# Side-chain swaps in an antibody Fv against MutS

The target was the bacterial DNA mismatch repair protein MutS, possibly a single domain of it.

Target sequence: MTPTSRNSESDSDAVEHEVEPVLDLHTFRPSEVADLVTEYLRACRARGFTTVELIHGKGSGALARTVHATLSRLDTVESFELGHGPRGGWGRTRVRLRN

Starting Fv, numbered sequentially along each chain: VH: QVQLQESGPGLVKPSETLSLTCAVSGYIINPLQTWGWIRQPPGKGLEWIGSIRHKGSTDYNPSLKSRVTISVDTSKNQFSLKLSSVTAADTAVYYCAGYDIVLQALDNWGQGTLVTVSS VL: QSVLTQPPSVSAAPGQKVTISCSGSSSNIGRNRVSWYQQLPGTAPKLLIYDNSRRPSGIPDRFSGSKSGTSATLGITGLQTGDEADYYCGTLDSSGRQVFGGGTKLEIK

A model of the two together, with the target as the first chain:
Amino acid sequence: MTPTSRNSESDSDAVEHEVEPVLDLHTFRPSEVADLVTEYLRACRARGFTTVELIHGKGSGALARTVHATLSRLDTVESFELGHGPRGGWGRTRVRLRN
Amino acid sequence: QVQLQESGPGLVKPSETLSLTCAVSGYIINPLQTWGWIRQPPGKGLEWIGSIRHKGSTDYNPSLKSRVTISVDTSKNQFSLKLSSVTAADTAVYYCAGYDIVLQALDNWGQGTLVTVSS
Amino acid sequence: QSVLTQPPSVSAAPGQKVTISCSGSSSNIGRNRVSWYQQLPGTAPKLLIYDNSRRPSGIPDRFSGSKSGTSATLGITGLQTGDEADYYCGTLDSSGRQVFGGGTKLEIK
Repeated sequence: MTPTSRNSESDSDAVEHEVEPVLDLHTFRPSEVADLVTEYLRACRARGFTTVELIHGKGSGALARTVHATLSRLDTVESFELGHGPRGGWGRTRVRLRN
Repeated sequence: QVQLQESGPGLVKPSETLSLTCAVSGYIINPLQTWGWIRQPPGKGLEWIGSIRHKGSTDYNPSLKSRVTISVDTSKNQFSLKLSSVTAADTAVYYCAGYDIVLQALDNWGQGTLVTVSS
Repeated sequence: QSVLTQPPSVSAAPGQKVTISCSGSSSNIGRNRVSWYQQLPGTAPKLLIYDNSRRPSGIPDRFSGSKSGTSATLGITGLQTGDEADYYCGTLDSSGRQVFGGGTKLEIK
């Protein structure tokens, strides 16, 4: 499942192999998102993940636009795209991390 | 090994301000945690008071909002609670706690400190 | 009144199993993940279950959680006298604010 994002030496061994990390942002305001996403992706990359999903919902689109603007600025991000999955109602972006 | 420790006066007079500090150790305050205060009157259940993010954005229980200020001092790795105009109804054990946004849960709690409001 | 409804108490003998229910609404449990907290007498609450059903490190697998619709359930098997505690469910409401159940006292006979 999603790894803990704490800066703890013991957590790295438990997480690196099986389940794509997912961060659910739907309860956060757009103003809160940039730092959150930045820190989460850094932690995931440090643990060896190459793909991350961010849930932002479909709503007015403001949260999704903020997430995408943030991702566009990050050098840890190789690419990203809106999700294609059948899990409607959640709105998701799939992120590919460099290396 | 995150540890949280509440500190502050255990006795507060009615109409005055209750003031507590929570020291965080084993973890540097960052965006992936929300820091909160929860209280528990003797023999009663848990009541969330409010929370703060590392850059100072707050959210408060609407029933307490007019009397609550939560603040964070990242240079000291601490956050604090002020509850103004207290009455006997504010007598409770006060906990500080960390909410891990990845786990979506309160994964670290302080030991709690009893604050008695007595006239 | 607490936002989430739990039975005030449950009881069982050592070695048996219990379940503790937590009932909410579409605006809290129905859309947000549920966590459970154990509060041993005289101590602070401790995280027992997160993300509806997951256990943090150090919590034995005889503790389990599940969620269906607007309700959640904590299961405890192989009851030990040290399990005597208050148990709280928690989640976020639609505004992202923390809400709790009223707590359930588990008594071991």

All structures and binding effects described here were computed with a model, and none was measured.

## VH arginine 53 to serine and valine 102 to tyrosine

In the starting Fv, which was the initial reference, VH Arg53 in CDR-H2 lay against the target's Phe28 and formed a salt bridge with its Glu32. VH Val102 in CDR-H3 touched target Thr2 and Tyr40. Predicted binding was much weaker with the two swaps, and no reliable pose emerged. Either the shortened side chain at 53 or the added bulk at 102 could have been responsible.

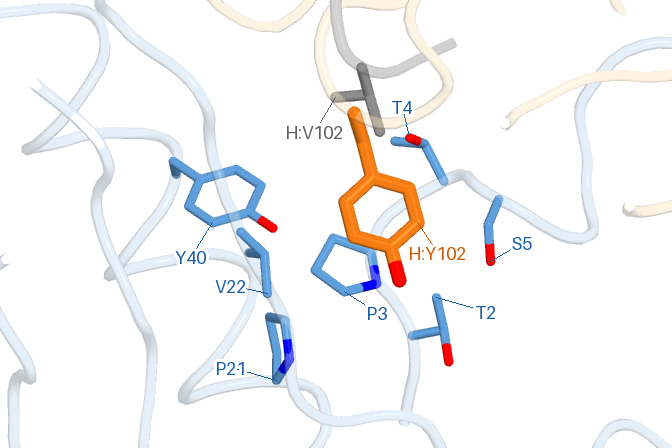
VH valine 102 to tyrosine near target Thr2 and Tyr40, with the old side chain gray, the new one orange and target residues blue. Dashes in these pictures mark polar contacts in a single prediction; the discussion ignores those that don't recur across predictions.

## VH arginine 53 to histidine and aspartate 107 to histidine

This mutant replaced the arginine spanning target Phe28 and Glu32, along with VH Asp107, a CDR-H3 residue with no consistent target contact. It came out behind in the prediction. The Fv docked differently, with VH His53 touching only Phe28 and VH His107 making no lasting contact. Histidine may have been too short to cover both of arginine's partners.

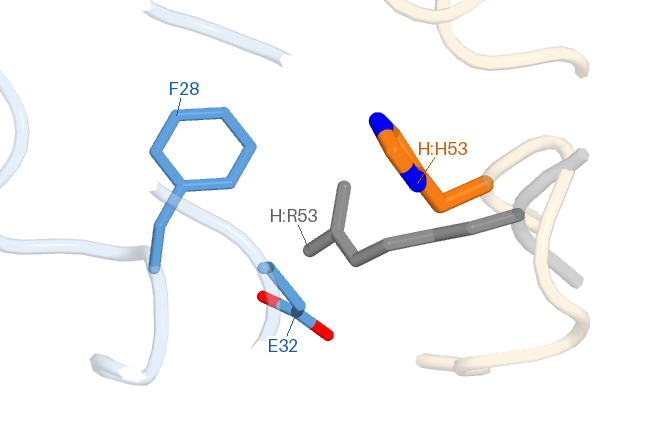
VH arginine 53 to histidine, with target Phe28 and Glu32.

## VH leucine 32 to phenylalanine and arginine 53 to lysine

VH Leu32 in CDR-H1 rested on Glu39 and Tyr40 of the target helix, while VH Arg53 paired with Glu32 further along it. The predicted effect was strongly negative. The complex could not be modelled with confidence, although lysine preserved the charge, and the two swaps could not be judged separately here.

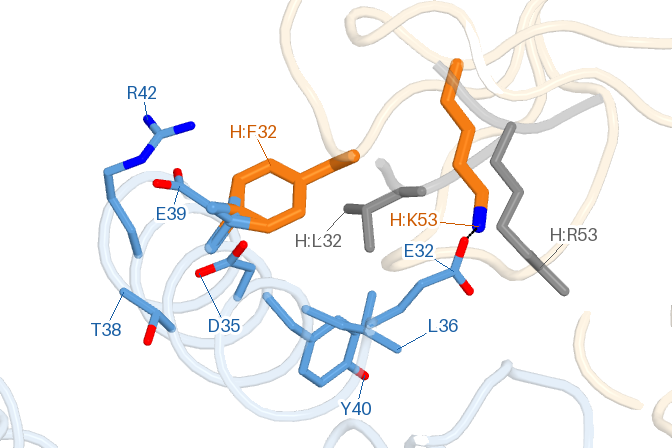
VH leucine 32 to phenylalanine and arginine 53 to lysine, with target Glu32, Leu36, Glu39 and Tyr40.

## VH lysine 55 to histidine and aspartate 107 to arginine

VH Lys55 in CDR-H2 formed a salt bridge with target Asp35, whereas VH Asp107 had no regular partner. Predicted binding was essentially unchanged, and the reference stayed. In a shifted pose, VH His55 only grazed Asp35, VH Arg107 found no partner, and VH Arg53 stopped packing against target Glu32. The Asp35 bridge seemed dispensable, unless the swap at 107 offset its loss.

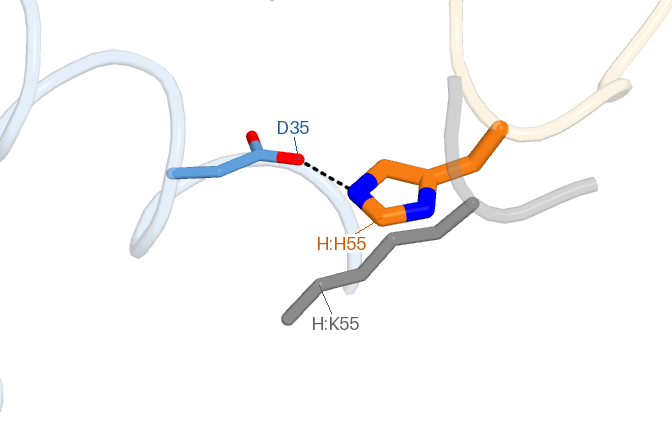
VH lysine 55 to histidine, with target Asp35.

## VH arginine 53 to alanine and VL arginine 54 to histidine

VH Arg53 reached target Phe28 and Glu32, while VL Arg54 in CDR-L2 made no stable contact. The mutant was a poorer predicted binder, and its placement was uncertain. Alanine's methyl group probably left the space beside Phe28 unfilled, though the VL swap may also have contributed.

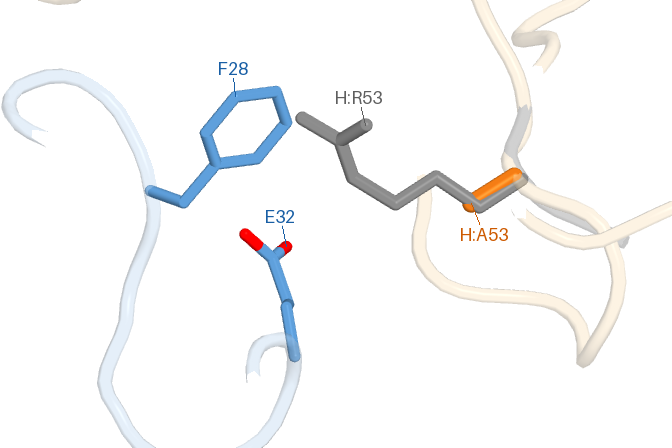
VH arginine 53 to alanine, laid onto the reference pose, with target Phe28 and Glu32.

## VH isoleucine 101 to arginine and valine 102 to isoleucine

In CDR-H3, VH Ile101 sat against the target's hydrophobic Phe28 and Leu36, and VH Val102 against its Thr2 and Tyr40. Predicted binding weakened. VH Arg101 kept Phe28 and bridged to target Glu32 but lost Leu36, while VH Ile102 moved to target Leu23.

As the pose shifted, VH Asn30 reached target Glu39, but VH Arg53 lost its packing on Glu32. Hydrogen bonds from VH Ser57 to target Arg29 and from VL Asn32 to target His26 also disappeared. The new salt bridge apparently did not repay the disruption.

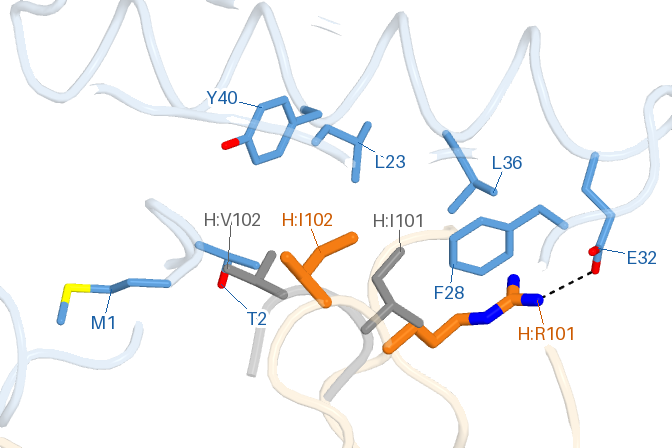
VH isoleucine 101 to arginine and valine 102 to isoleucine, with target Leu23, Phe28, Glu32, Leu36 and Tyr40.

## VH histidine 54 to serine and isoleucine 101 to valine

VH His54 in CDR-H2 leaned on target Asp35, and VH Ile101 covered target Phe28 and Leu36. This pair fell behind in the prediction. The Fv adopted another pose, in which VH Ser54 had no consistent contact and VH Val101 touched target Leu23 instead. Losing the histidine's hold on the helix may have let the Fv move, but neither swap was isolated.

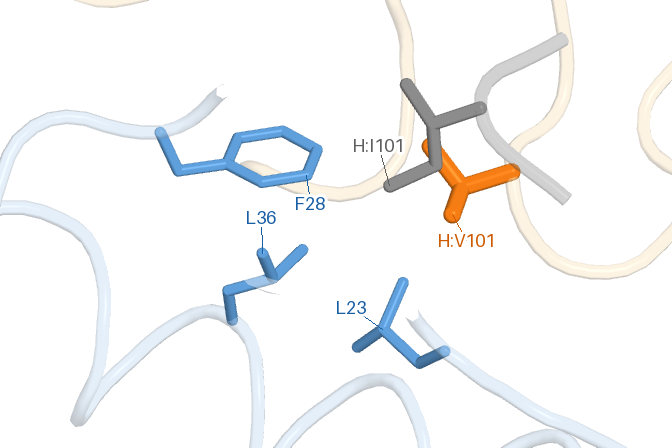
VH isoleucine 101 to valine, with target Leu23, Phe28 and Leu36.

## VH leucine 32 to phenylalanine

VH Leu32, which lay against target Glu39 and Tyr40, was now swapped alone. Predicted binding was far weaker, with no dependable pose. A rigid aromatic ring probably fitted this part of the helix poorly. This swap was enough to account for the earlier result with VH Lys53, leaving that lysine's effect unknown.

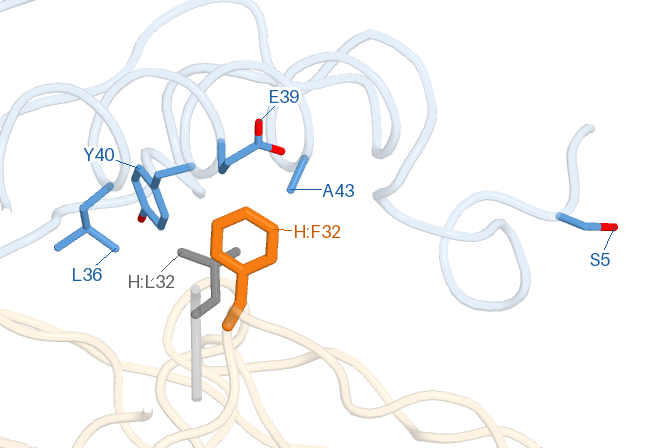
VH leucine 32 to phenylalanine, with target Leu36, Glu39, Tyr40 and Ala43.

## VL leucine 92 to phenylalanine

VL Leu92 in CDR-L3 touched Thr27 in a target loop. The swap had a large negative predicted effect. The model settled on no clear pose, suggesting that there was little room for a ring beside Thr27 or within the CDR itself.

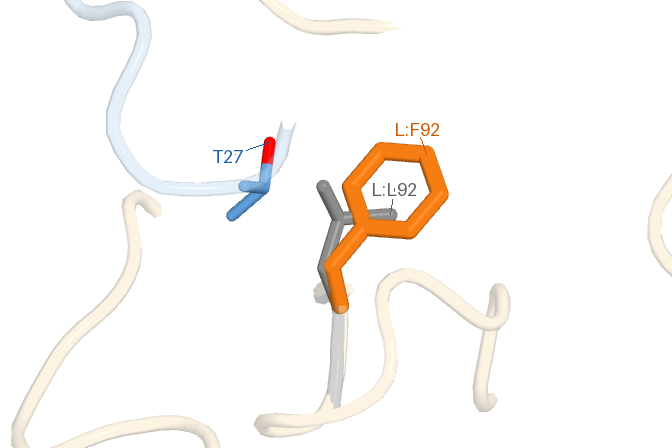
VL leucine 92 to phenylalanine, laid onto the reference pose, with target Thr27.

## VH arginine 53 to methionine

This single swap removed the arginine that lay on target Phe28 and paired with target Glu32. Predicted binding was stronger, and the mutant became the reference. VH Met53 kept both neighbors and added target Leu36. With a shift in pose, VH Ser57 settled against Glu32 and VH Thr58 gained a backbone hydrogen bond with target Arg29, while VL Arg33 lost its salt bridge to target Asp24. A long, flexible, nonpolar side chain appeared to suit the Phe28 and Leu36 patch better than a charged one.

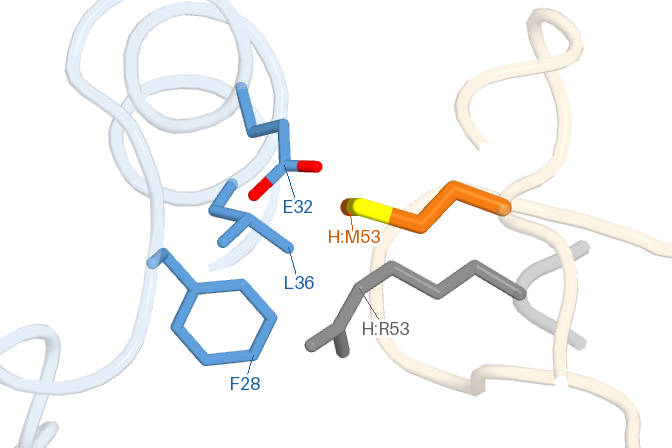
VH arginine 53 to methionine, with target Phe28, Glu32 and Leu36.

## VH isoleucine 101 to valine and aspartate 107 to alanine

VH Ile101 contacted target Phe28 and Leu36, and VH Asp107 still had no steady partner. The mutant came out ahead in the prediction, so both swaps joined Met53 in the reference. VH Val101 retained both contacts, VH Ala107 made none, and a shift brought VH Thr34 onto Phe28. The smaller valine may have allowed closer seating. However, it had also appeared in the poorer mutant with VH Ser54, so context or the alanine may have been decisive.

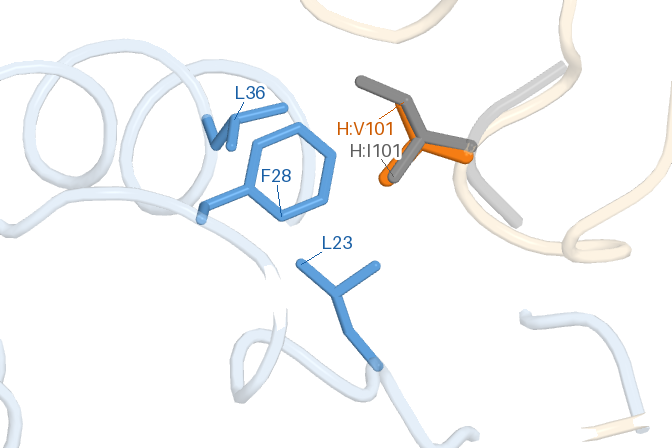
VH isoleucine 101 to valine, with target Leu23, Phe28 and Leu36.

## VH methionine 53 to histidine and VL arginine 33 to tyrosine

VH Met53 covered target Phe28, Glu32 and Leu36, while VL Arg33 in CDR-L1 only brushed target Asp24. The result was a much poorer predicted binder. VL Tyr33 touched target Arg6 and hydrogen-bonded to Asp24, and VH Gln104 bonded to the Asp24 backbone. But in the shifted pose VH His53 scarcely reached Glu32, VH Thr34 left Phe28 and VH Ser57 let go of Glu32. The lost hydrophobic packing likely outweighed the new polar contacts.

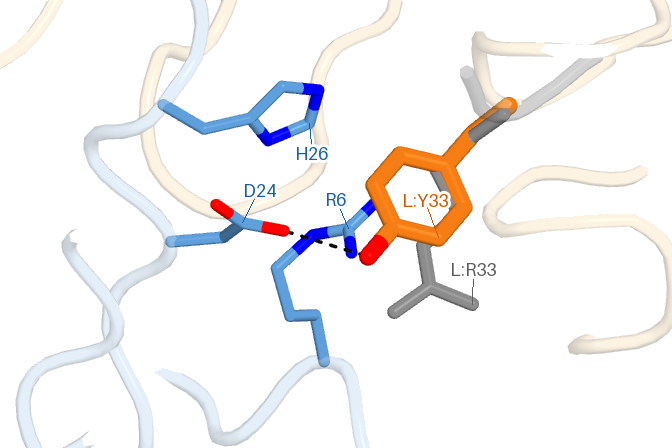
VL arginine 33 to tyrosine, with target Arg6, Asp24 and His26.

## VH threonine 34 to glutamate and VL arginine 54 to lysine

VH Thr34 in CDR-H1 rested on target Phe28, and VL Arg54 had a glancing contact with target Met1. Predicted binding dropped sharply. VH Glu34 hardly met Phe28, VL Lys54 had no stable contact, and VH Met53 and Ser57 both slipped off target Glu32. A carboxylate beside the hydrophobic patch was the likelier cause, since the VL swap was conservative and peripheral.

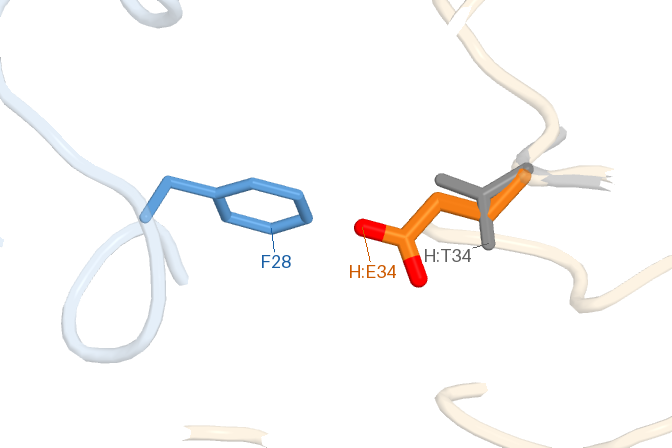
VH threonine 34 to glutamate, with the old binder laid onto the new pose, near target Phe28.

## VH isoleucine 28 to valine

VH Ile28 in CDR-H1 made no sustained contact with the target. The mutant came out about level in the prediction and was not carried forward. Valine made no contact either, so trimming one carbon here probably left the interface alone.

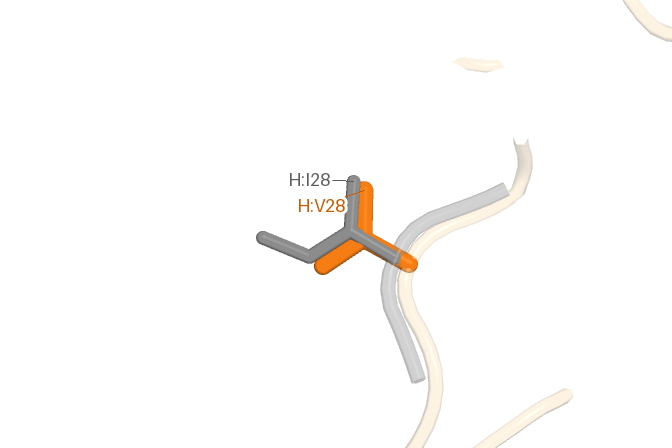
VH isoleucine 28 to valine, with no target residue close enough to draw.

## VH methionine 53 to arginine

This swap restored the original residue where VH Met53 touched target Phe28, Glu32 and Leu36. The predicted effect was negative. Arginine kept Phe28 and Glu32 but missed Leu36, and its charge sat near target Arg29. VL Arg33 gained packing on target Asp24, but VH Thr34 lost Phe28 and VH Ser57 lost Glu32. Methionine was thus preferred in two backgrounds, plausibly for its nonpolar fit and, here, for avoiding repulsion.

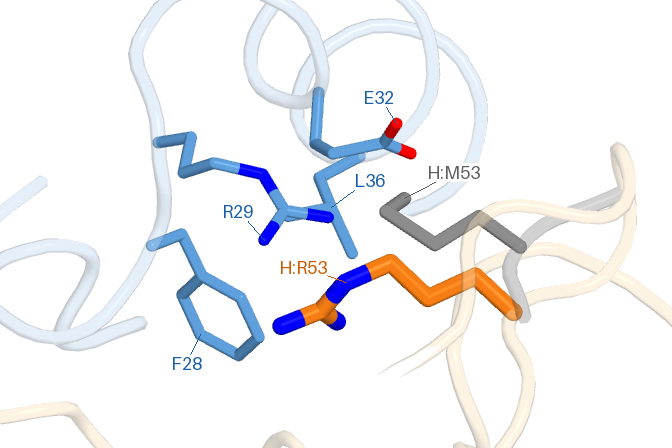
VH methionine 53 to arginine, with target Phe28, Arg29, Glu32 and Leu36.

## VH leucine 32 to asparagine and serine 57 to aspartate

VH Leu32 lay on target Glu39 and Tyr40, and VH Ser57 in CDR-H2 hydrogen-bonded to target Glu32. The mutant finished far behind in the prediction, without a trustworthy pose. Asparagine removed nonpolar surface and aspartate put a negative charge where Glu32 had been close, so either could have done the damage.

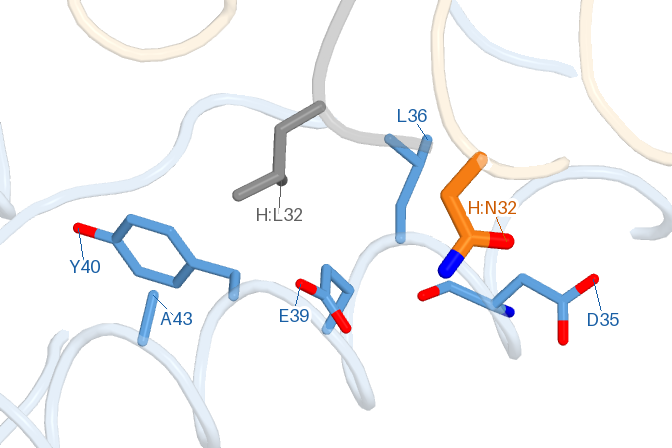
VH leucine 32 to asparagine, laid onto the reference pose, with target Leu36, Glu39 and Tyr40.

## VH glutamine 33 to tyrosine and VL glycine 96 to arginine

VH Gln33 in CDR-H1 had no regular target contact, and VL Gly96 in CDR-L3 just skimmed target Thr27. The mutant was a better predicted binder and became the reference. VH Tyr33 found no partner, but VL Arg96 lay along Thr27, hydrogen-bonded to its backbone and bridged to target Glu32, despite the nearby positive charge of target Arg29.

The pose shifted, pairing VL Asp51 with target Arg6 and bringing VL Arg33 near that same arginine. VH Thr34 lost target Phe28, and VH Thr58 lost its bond with Arg29. The contacts pointed to Arg96 as the likelier source of the gain, though it was never tested alone.

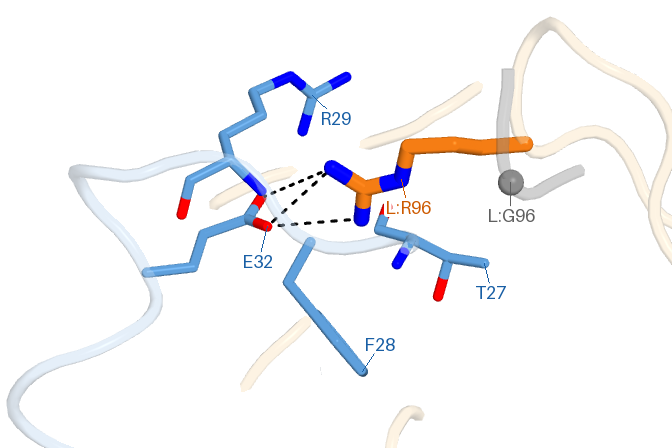
VL glycine 96 to arginine, with target Thr27, Phe28, Arg29 and Glu32.

## The resulting Fv

The best design carried VH Tyr33, Met53, Val101 and Ala107, together with VL Arg96. Its predicted binding was far stronger than that of the starting Fv, and its interface was modelled with confidence.

Final sequence: VH: QVQLQESGPGLVKPSETLSLTCAVSGYIINPLYTWGWIRQPPGKGLEWIGSIMHKGSTDYNPSLKSRVTISVDTSKNQFSLKLSSVTAADTAVYYCAGYDVVLQALANWGQGTLVTVSS VL: QSVLTQPPSVSAAPGQKVTISCSGSSSNIGRNRVSWYQQLPGTAPKLLIYDNSRRPSGIPDRFSGSKSGTSATLGITGLQTGDEADYYCGTLDSSRRQVFGGGTKLEIK

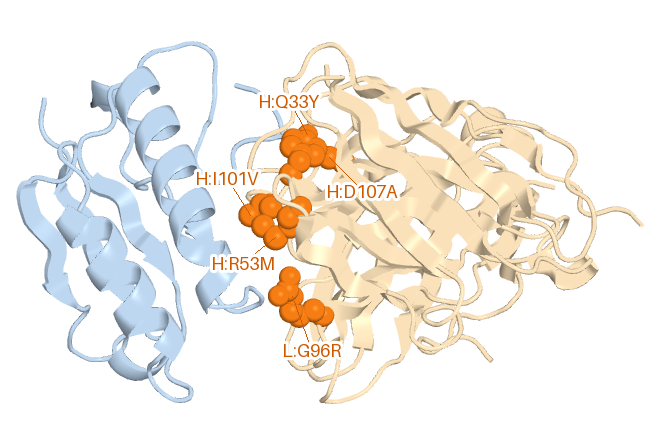
The final complex, with the target pale blue, the Fv pale orange and side chains that differ from the start as orange spheres.

## What the predictions favored against MutS

The predictions favored aliphatic side chains on the target's Phe28, Leu36 and Tyr40. Methionine at VH 53 had the firmest support, with valine at VH 101 beside it. VH Pro31, Leu32 and Val102 continued the packing along the helix, and VL Leu92 covered target Thr27.

Polar side chains fitted around that core. Target Glu32 paired with VL Arg96 and VH Ser57, Asp35 with VH His54 and Lys55, and Arg29 with VH Ser57 and Asp59. VL Asn32, Arg33 and Asp51 met target His26, Asp24 and Arg6, respectively. Most of these pairings were not tested individually.

The clearest things to avoid were phenylalanine at VH 32 or VL 92 and arginine at VH 53. Mutants with small residues or histidine at VH 53, or new charges at VH 34, 57 or 101, also fared worse, though always alongside another swap. Overall, the predictions favored added polar contacts when the hydrophobic core stayed covered.